User: The target is a NUDIX domain-containing protein from a Candidatus Lokiarchaeota archaeon.

Target sequence: MSKNRKERKFPRITIDSIVDLGDSIVLIKRLNPPFEGQWAIPGGFIELGERVEDAVIRETKEETGLDVRIKNIFNVYSDPNRDPRGHTITLVYICDNIGNADKNLKANTDAEEVRIFKKEEIQNLKLAFDHSKILNDYLNNIK

Starting antibody Fv, numbered sequentially along each chain: VH: EVKLHQSGAELVNPGASVKISCKAPGYTFNSGEMEWVKQRPGHGLEWIGEINTNIGNTNYNEKFKDKATFTADTSSNTAYMQLSSLTSDDSAVYYCAKGGHAYWGQGTTVTVSS VL: DIELTQSPSSMYASLGERVTITCKASQDISGDLNWFQQKPGKSPKTLIYHASKLKDGVPSRFSGSGSGQDYSLIISSLEFEDMGIYYCLQDFQIPSTFGGGTKLELK

Structure prediction before any mutation:
């Protein structure tokens, strides 16, 4: 008789990169569902075998064209329903831009558009996923 | 084509409450916000607010924050808007919309009798 | 709140005519503007999203353009079925807001 055994299921892990330019934050406009055409914090899935810090730098470069250094982790957001693609935990990092953001900012194939937003604009901006909560927490210094 | 299905027309007394439902296909329901819009002659279209159907976060137009309450039931792929303390100004057609207003429900007419 | 000013409020046009409807936002909305059509007694039908992207199933005679504060809906050759009211809508900031509408009537 063959044994039935349930394969273990795991939440997926993403990173999100708050690129803080002082008075402004860098956001991307999503190209693909879910939340196509909505603004979001740059980020993406961590690849197997990749350190989370390396994923932050890689995804930020891919989506915004910016080279960044990590300042610190901000928080972890883990509501099982936050991502409609499935149970996804995101690690949110605060990053400093290296070089000139105005000259280096470029969207790529994973983002339809990338833009610098004044921090005062963000409160009313329509954002993907739980990113309104994340940015409000960051801008109001809530951990 | 994505179809949003709203509950039927309501005829209600002043001061009462009404709850309008909006059902979407699961793949659509789980993907973004459900938005609610009011339409009546002479006042155009007004955005009432939205609910993230996955996590329950809501955003209300200030004009409607004391009038409308949003909920969502992911098990039935149905969002709800409750309108309270109804007056004649609340007589309107109410729409749900999804995908950044790419898909609209068929509308629910609410008539508040005088 | 972001105000959207549509022009004209109403117009008459002939079959085959090129029609242009404009929408001006009170501030830069980064192309987060939709166009939809509504016929009497019917629900809205979205035509254009993100200023210029044609929604699937919408005839190619419809197009959208613009950036910043200034946006246009263009019907390259008016057909009988195009009569109705056209609205713009911004989804850049909460609350989302609508233009006042443009009633398009056949001459």
């Amino acid at each position: 008789m063959s044994k039935n055994r349930k394969e273990r299921k795991f939440p997926r892990i993403t990173i999100d990169s708050i690129v803080d330019l002082g008075d402004s934050i860098v956001l991307i406009k999503r190209l693909n569902p879910p939340f196509e055409g909505q603004w979001a914090i740059p980020g993406g899935f961590i690849e197997l075998g990749e350190r989370v810090e390396d994923a932050v730098i890689r995804e930020t470069k891919e989506e915004t064209g910016l080279d960044v250094r990590i300042k610190n982790i901000f928080n972890v957001y883990s509501d099982p329903n936050r991502d409609p693609r499935g149970h996804t935990i995101t690690l949110v990092y605060i990053c400093d831009n290296i070089g000139n953001a105005d000259k280096n900012l470029k969207a790529n194939t994973d983002a339809e558009e990338v833009r610098i937003f004044k921090k005062e604009e963000i409160q009313n901006l329509k954002l993907a996923f739980d990113h309104s909560k994340i940015l409000n927490d960051y801008l109001n210094n809530i951990k | 084509e994505v179809k949003l299905h709203q509950s039927g027309a309501e005829l209600v007394n002043p001061g009462a409450s009404v709850k309008i439902s909006c059902k979407a296909p699961g793949y659509t329901f789980n993907s973004g916000e459900m938005e609610w819009v009011k339409q009546r002659p002479g006042h155009g279209l007004e955005w009432i607010g939205e609910i993230n159907t996955n996590i329950g976060n809501t955003n209300y137009n200030e004009k409607f924050k004391d009038k409308a309450t949003f909920t969502a039931d992911t098990s039935s792929n149905t969002a709800y808007m409750q309108l309270s303390s109804l007056t004649s100004d609340d007589s309107a057609v109410y729409y749900c919309a999804k995908g950044g207003h790419a898909y609209w429900g068929q509308g629910t007419t609410v008539t508040v009798s005088s | 709140d972001i105000e959207l000013t549509q022009s004209p409020s109403s117009m008459y046009a002939s079959l085959g005519e090129r029609v242009t409807i404009t929408c001006k936002a009170s501030q830069d909305i980064s192309g987060d503007l939709n166009w939809f059509q509504q016929k009497p007694g019917k629900s809205p039908k979205t035509l254009i999203y993100h200023a210029s992207k044609l929604k699937d199933g919408v005839p190619s005679r419809f197009s959208g353009s613009g950036s910043g504060q200034d946006y246009s809906l263009i019907i390259s050759s008016l057909e009988f079925e195009d009569m109705g009211i056209y609205y713009c809508l911004q989804d850049f900031q909460i609350p989302s807001t609508f233009g006042g509408g443009t009633k398009l009537e056949l001459k």

Reply: All structures and outcomes here are computed predictions, not experimental measurements.

User: How do VH N30R and N54D with VL Y49H and I94V alter target recognition?

Reply: Predicted recognition worsens, so the starting design remains the incumbent, the best so far. There, VH Asn54 rests against target Asn81, while VL Ile94 packs on target Lys126 and bonds backbone to backbone with target Asn124. The other two positions only graze the target. The mutant has no reliable pose, and no single edit can be blamed.

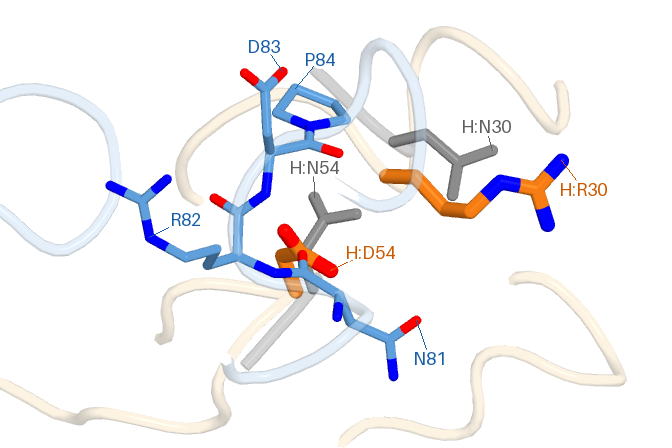
VH N54D and N30R overlaid on the incumbent's pose near target Asn81 and Pro84, with old side chains gray, new ones orange and target residues blue. These views use one predicted model apiece and draw its polar contacts as dashes; the text follows the consensus of the predictions, so the two can differ.

User: What do VH I55F and VL S96D do to binding strength?

Reply: Predicted strength decreases, and the pose becomes uncertain. VH Ile55 in CDR-H2 nestles against target Asp79, Asn81, Arg82 and Asp130, where a ring may fit poorly. VL Ser96 hydrogen-bonds to target Lys126, which already pairs with VH Glu35, VH Glu50 and VL Asp91, so another acid might crowd the site.

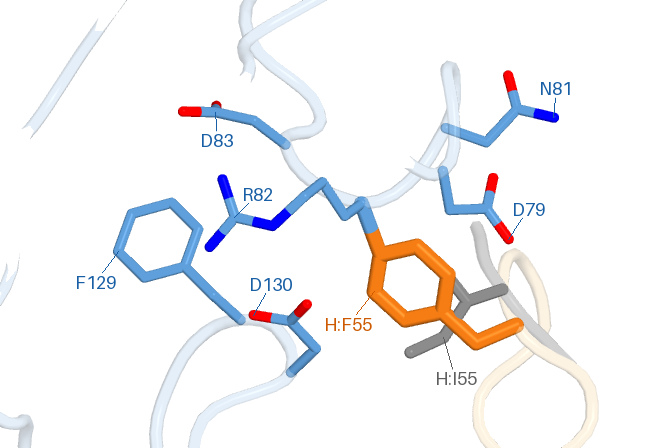
VH I55F beside target Asp79, Asn81, Arg82 and Asp130.

User: Is binding lower or higher after VH I55Y and N57Y?

Reply: Lower, by prediction, with no dependable pose. An aromatic again replaces VH Ile55, hinting at limited room, though the edit to VH Asn57, which skims target Lys133, may contribute.

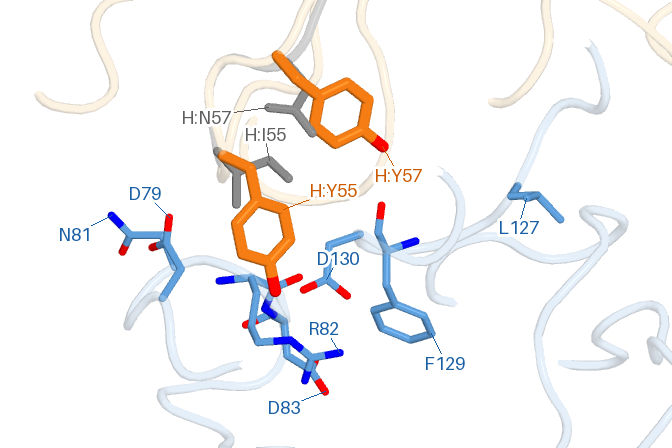
VH I55Y and N57Y overlaid on the incumbent's pose near target Arg82, Phe129 and Asp130.

User: Where does VL I94S stand relative to the incumbent?

Reply: Behind it in the predictions, with no trustworthy pose. Serine could still make the backbone bond to target Asn124, so the likelier loss is isoleucine's hydrophobic packing on target Lys126.

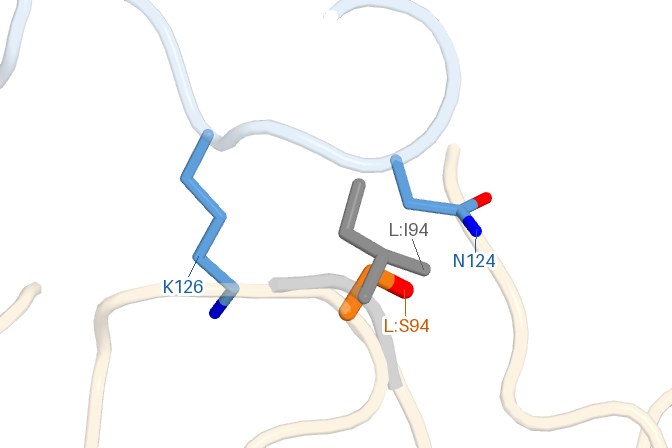
VL I94S beside target Asn124 and Lys126.

User: How is recognition affected by VH G32L, N54S and I55V with VL Y49D?

Reply: It is predicted to worsen, and the pose is unresolved. VH residues 54 and 55 both shrink, perhaps loosening contact around target Asn81. VH Gly32, close to target Phe35, gains bulk, and VL Asp49 may put an acid near target Glu36. These effects cannot be separated.

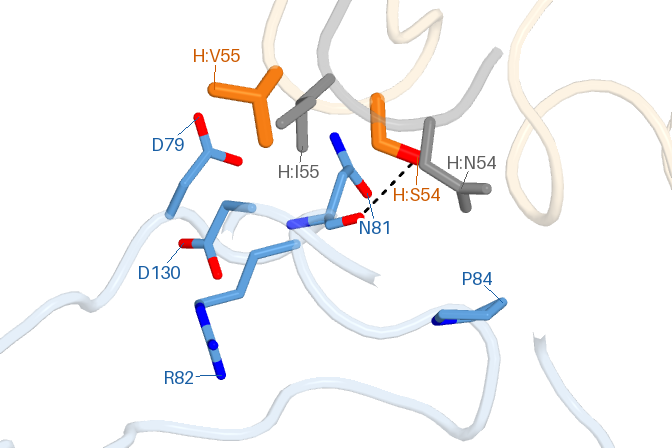
VH I55V and N54S near target Asp79, Asn81, Arg82 and Pro84.

User: What is the impact of VL S30H and I94Y on binding strength?

Reply: Computed strength falls, without a credible pose. VL Ser30 in CDR-L1 hydrogen-bonds to target Arg115 and, through its backbone, to target Lys29. Either new ring could be too bulky, and every replacement of VL Ile94 so far appears in a poorer mutant.

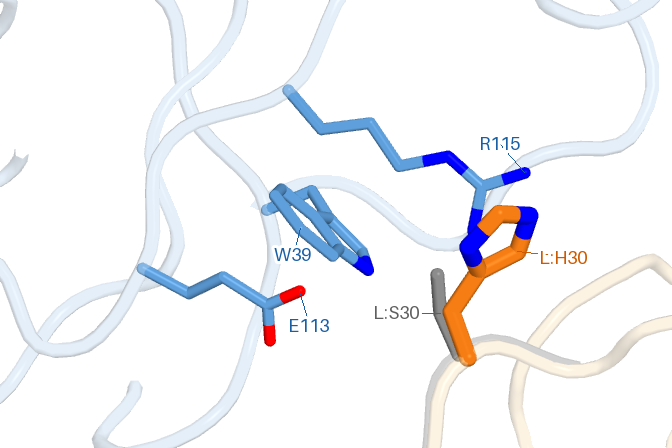
VL S30H overlaid on the incumbent's pose near target Trp39, Glu113 and Arg115.

User: Does VL S30A leave binding lower or higher?

Reply: Predicted binding is higher, making this the incumbent. Alanine keeps the backbone bond to target Lys29 and gives up the bond to target Arg115. The hydroxyl seems dispensable, but the contacts do not explain the gain.

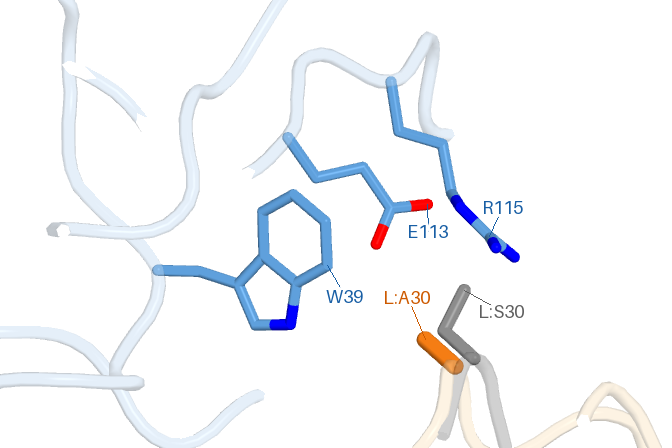
VL S30A beside target Trp39, Glu113 and Arg115.

User: Where do VH N30T and N54F place the mutant?

Reply: Far behind the incumbent in modelled binding, with no convincing pose. VH Asn30 only brushes target Pro84, but VH Asn54 now hydrogen-bonds to the backbone of target Asn81, which a phenyl ring cannot do.

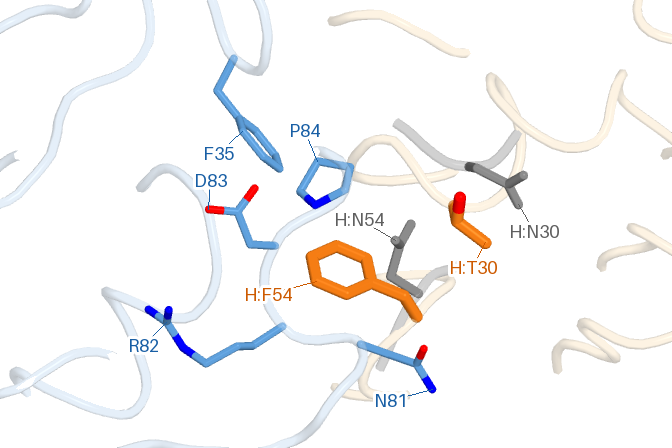
VH N54F and N30T near target Phe35, Asn81 and Pro84.

User: How does VH N54F alone alter recognition?

Reply: Predicted recognition worsens sharply, again without a reliable pose. This edit suffices for a large drop in this background, plausibly by removing the bond to target Asn81.

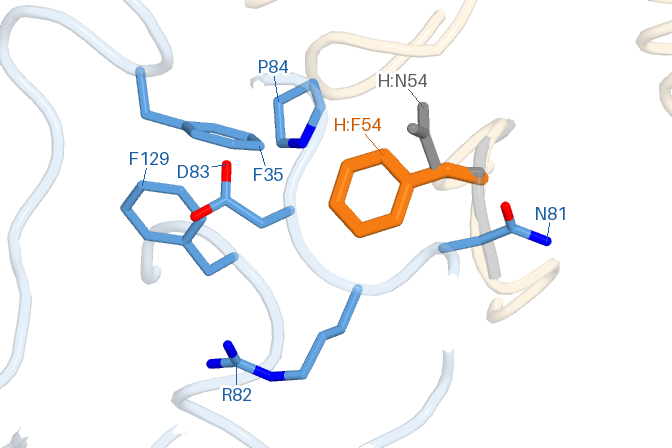
VH N54F beside target Asn81, Asp83 and Pro84.

User: What happens to binding strength with VH S31G, E50D and N54E plus VL S96D?

Reply: It is predicted to drop steeply, and the pose is uncertain. The shorter VH Asp50 may not reach target Lys126, and that lysine's partner VL Ser96 changes too. VH Asn54's bond to target Asn81 is also at risk, while VH Ser31 only skims target Pro84. No single cause is isolated.

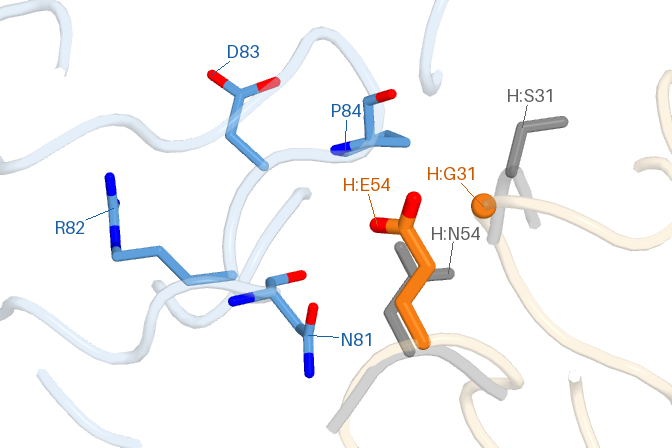
VH N54E and S31G overlaid on the incumbent's pose near target Asn81 and Pro84.

User: Is binding lower or higher with VH S31D and VL F92L?

Reply: Higher, as computed, and both edits carry forward. VH Asp31 in CDR-H1 reaches a target loop, packing on Pro34 and hydrogen-bonding to the Phe35 backbone. VL Leu92 loses target Trp39 but keeps target Phe117, Leu125 and the backbone bond to Lys126. VL Ala30 gains packing on target Arg115, while VL His50 and Lys53 release target Glu36. The new loop contacts may explain the gain, though neither edit is tested alone.

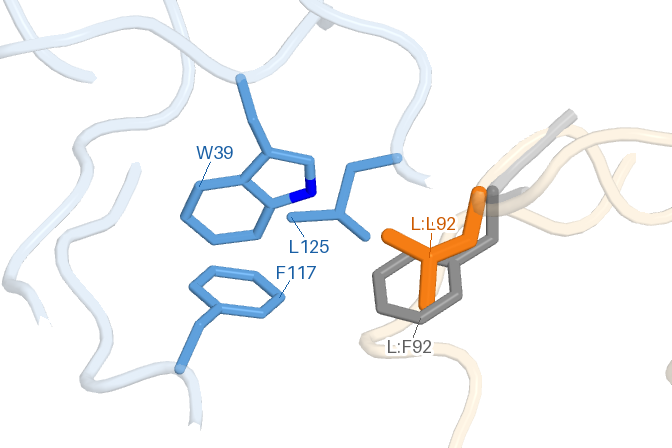
VL F92L beside target Trp39, Phe117 and Leu125.

User: Where does a mutant with VH E33P, T53P, N54F and A102R stand?

Reply: Ahead in the predictions, so it becomes the incumbent. VH Pro33 trades a hydrogen bond to target Gln38 for packing on target Phe35, which VH Asn52 and Ile55 now also touch. VH Phe54 lies against target Asn81, Asp83 and Pro84. VH Pro53 makes no lasting contact, and VH Arg102 grazes target Glu36.

N54F's effect thus seems to depend on context. VH Asn54 had already lost its hydrogen bond in the preceding incumbent, and the prolines may reposition the loops to accommodate the ring.

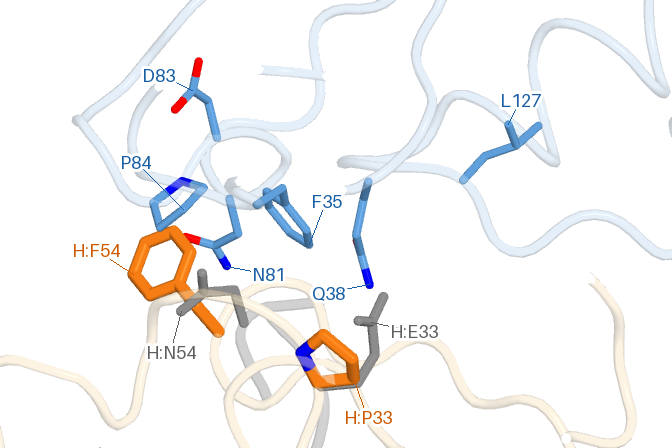
VH N54F and E33P near target Phe35, Gln38, Asn81 and Pro84.

User: How does recognition respond to VH R102K with VL G31S, H50S and L92F?

Reply: It is predicted to be much worse. VL Ser50 loses histidine's packing on target Gly37, and VH Asn52 leaves target Phe35. The other edited positions keep their contacts, so VL H50S is a suspect, though unproven.

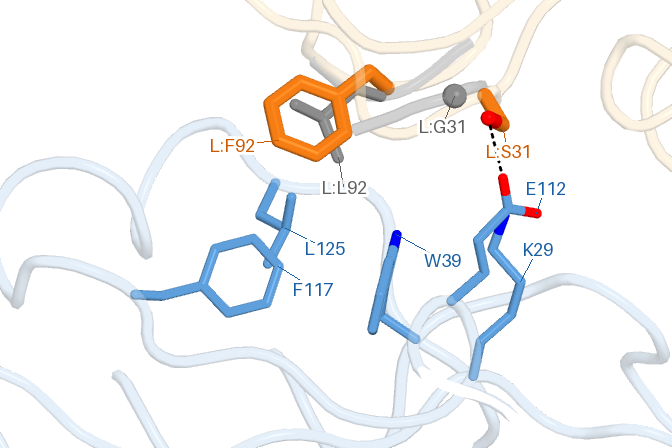
VL L92F and G31S near target Lys29, Trp39, Phe117 and Leu125.

User: How do VH E50I and I55L with VL H50M and L92S affect binding strength?

Reply: Modelled strength decreases greatly. VH Ile50 touches target Lys126 but cannot form a salt bridge. VL Ser92 loses the packing on target Phe117 and Leu125 and the backbone bond to Lys126. VH Leu55 gives up target Phe35 and Phe129, VL Met50 shifts from target Gly37 to Leu31, and VL Lys53 loses its salt bridge to target Glu112. The losses probably add up.

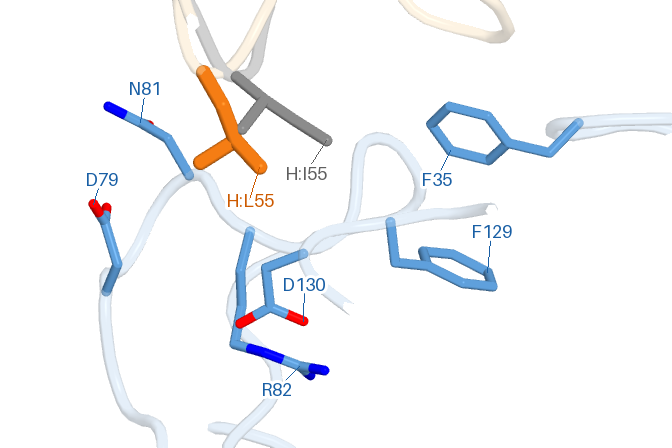
VH I55L near target Phe35, Arg82, Phe129 and Asp130.

User: Is binding lower or higher after VL G31S alone?

Reply: Neither; it is predicted to be about the same, and the incumbent stays. Glycine and serine both just skim target Lys29. The earlier drop involving this edit probably came from its companions.

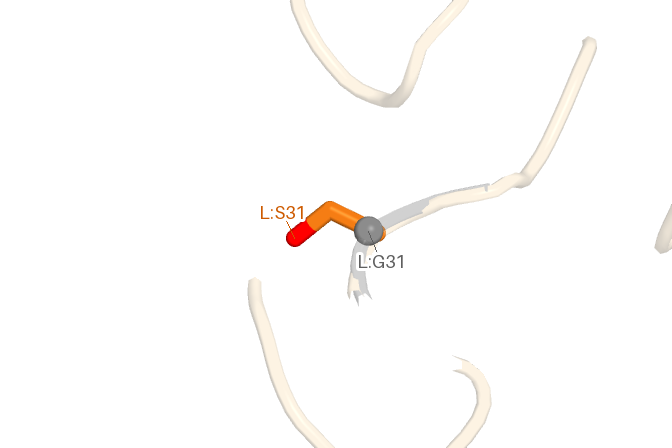
VL G31S, with no target residue close enough to be drawn.

User: Where do VH N57E and H101Y with VL I29V and S96G leave the design?

Reply: Ahead of the incumbent in predicted binding, so all four are kept. VH Glu57 brushes target Phe129 and Ser132, VH Tyr101 grazes target Lys126, and VL Val29 makes no stable contact. VL Gly96 gives up the hydrogen bond to target Lys126. Elsewhere, VH Asn30 packs on target Pro84, and VH Asp31 bonds to the backbone of target Glu36 despite their like charges, while some other packing is lost. The contacts do not clearly explain the gain.

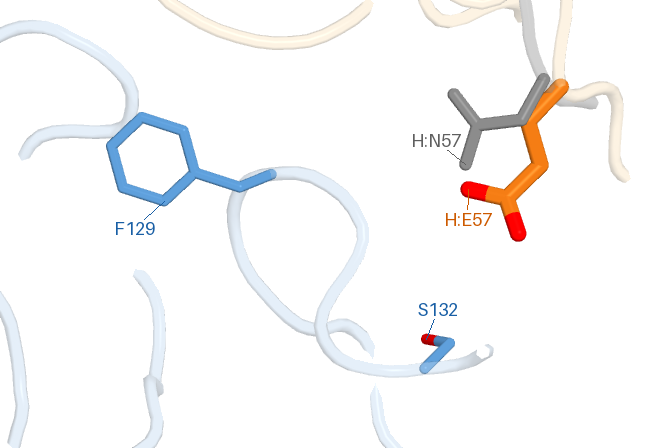
VH N57E beside target Phe129 and Ser132.

User: Which design is best overall, and what does this target want?

Reply: That last mutant, predicted to bind far better than the start, with a confidently modelled interface: VH: EVKLHQSGAELVNPGASVKISCKAPGYTFNDGPMEWVKQRPGHGLEWIGEINPFIGETNYNEKFKDKATFTADTSSNTAYMQLSSLTSDDSAVYYCAKGGYRYWGQGTTVTVSS VL: DIELTQSPSSMYASLGERVTITCKASQDVAGDLNWFQQKPGKSPKTLIYHASKLKDGVPSRFSGSGSGQDYSLIISSLEFEDMGIYYCLQDLQIPGTFGGGTKLELK

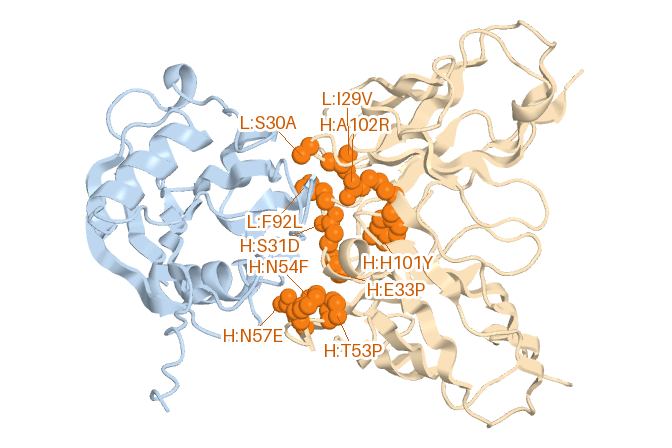
The final complex, with the target pale blue, the binder pale orange and side chains that differ from the start as orange spheres.

The predictions favor surrounding target Lys126 with acids at VH 35, VH 50 and VL 91, plus isoleucine at VL 94. VL 92 suits a hydrophobe such as leucine against target Trp39, Phe117 and Leu125. Further salt bridges join VL Asp28, Asp32 and Lys53 to target Arg115, Lys29 and Glu112 respectively, and VH Arg102 to target Glu36.

They also favor alanine at VL 30, histidine at VL 50 and isoleucine at VH 55, with VH Asp31 and Pro33 on the target's Phe35 loop. VH Phe54 suits target Asn81 and Pro84, but only alongside its accompanying edits.

Avoid serine at VL 94, and VH N54F in the original loop setting. On weaker evidence from combined edits, avoid aromatics at VH 55, aspartate at VL 96, serine at VL 92, and replacing VH Glu50 or VL His50.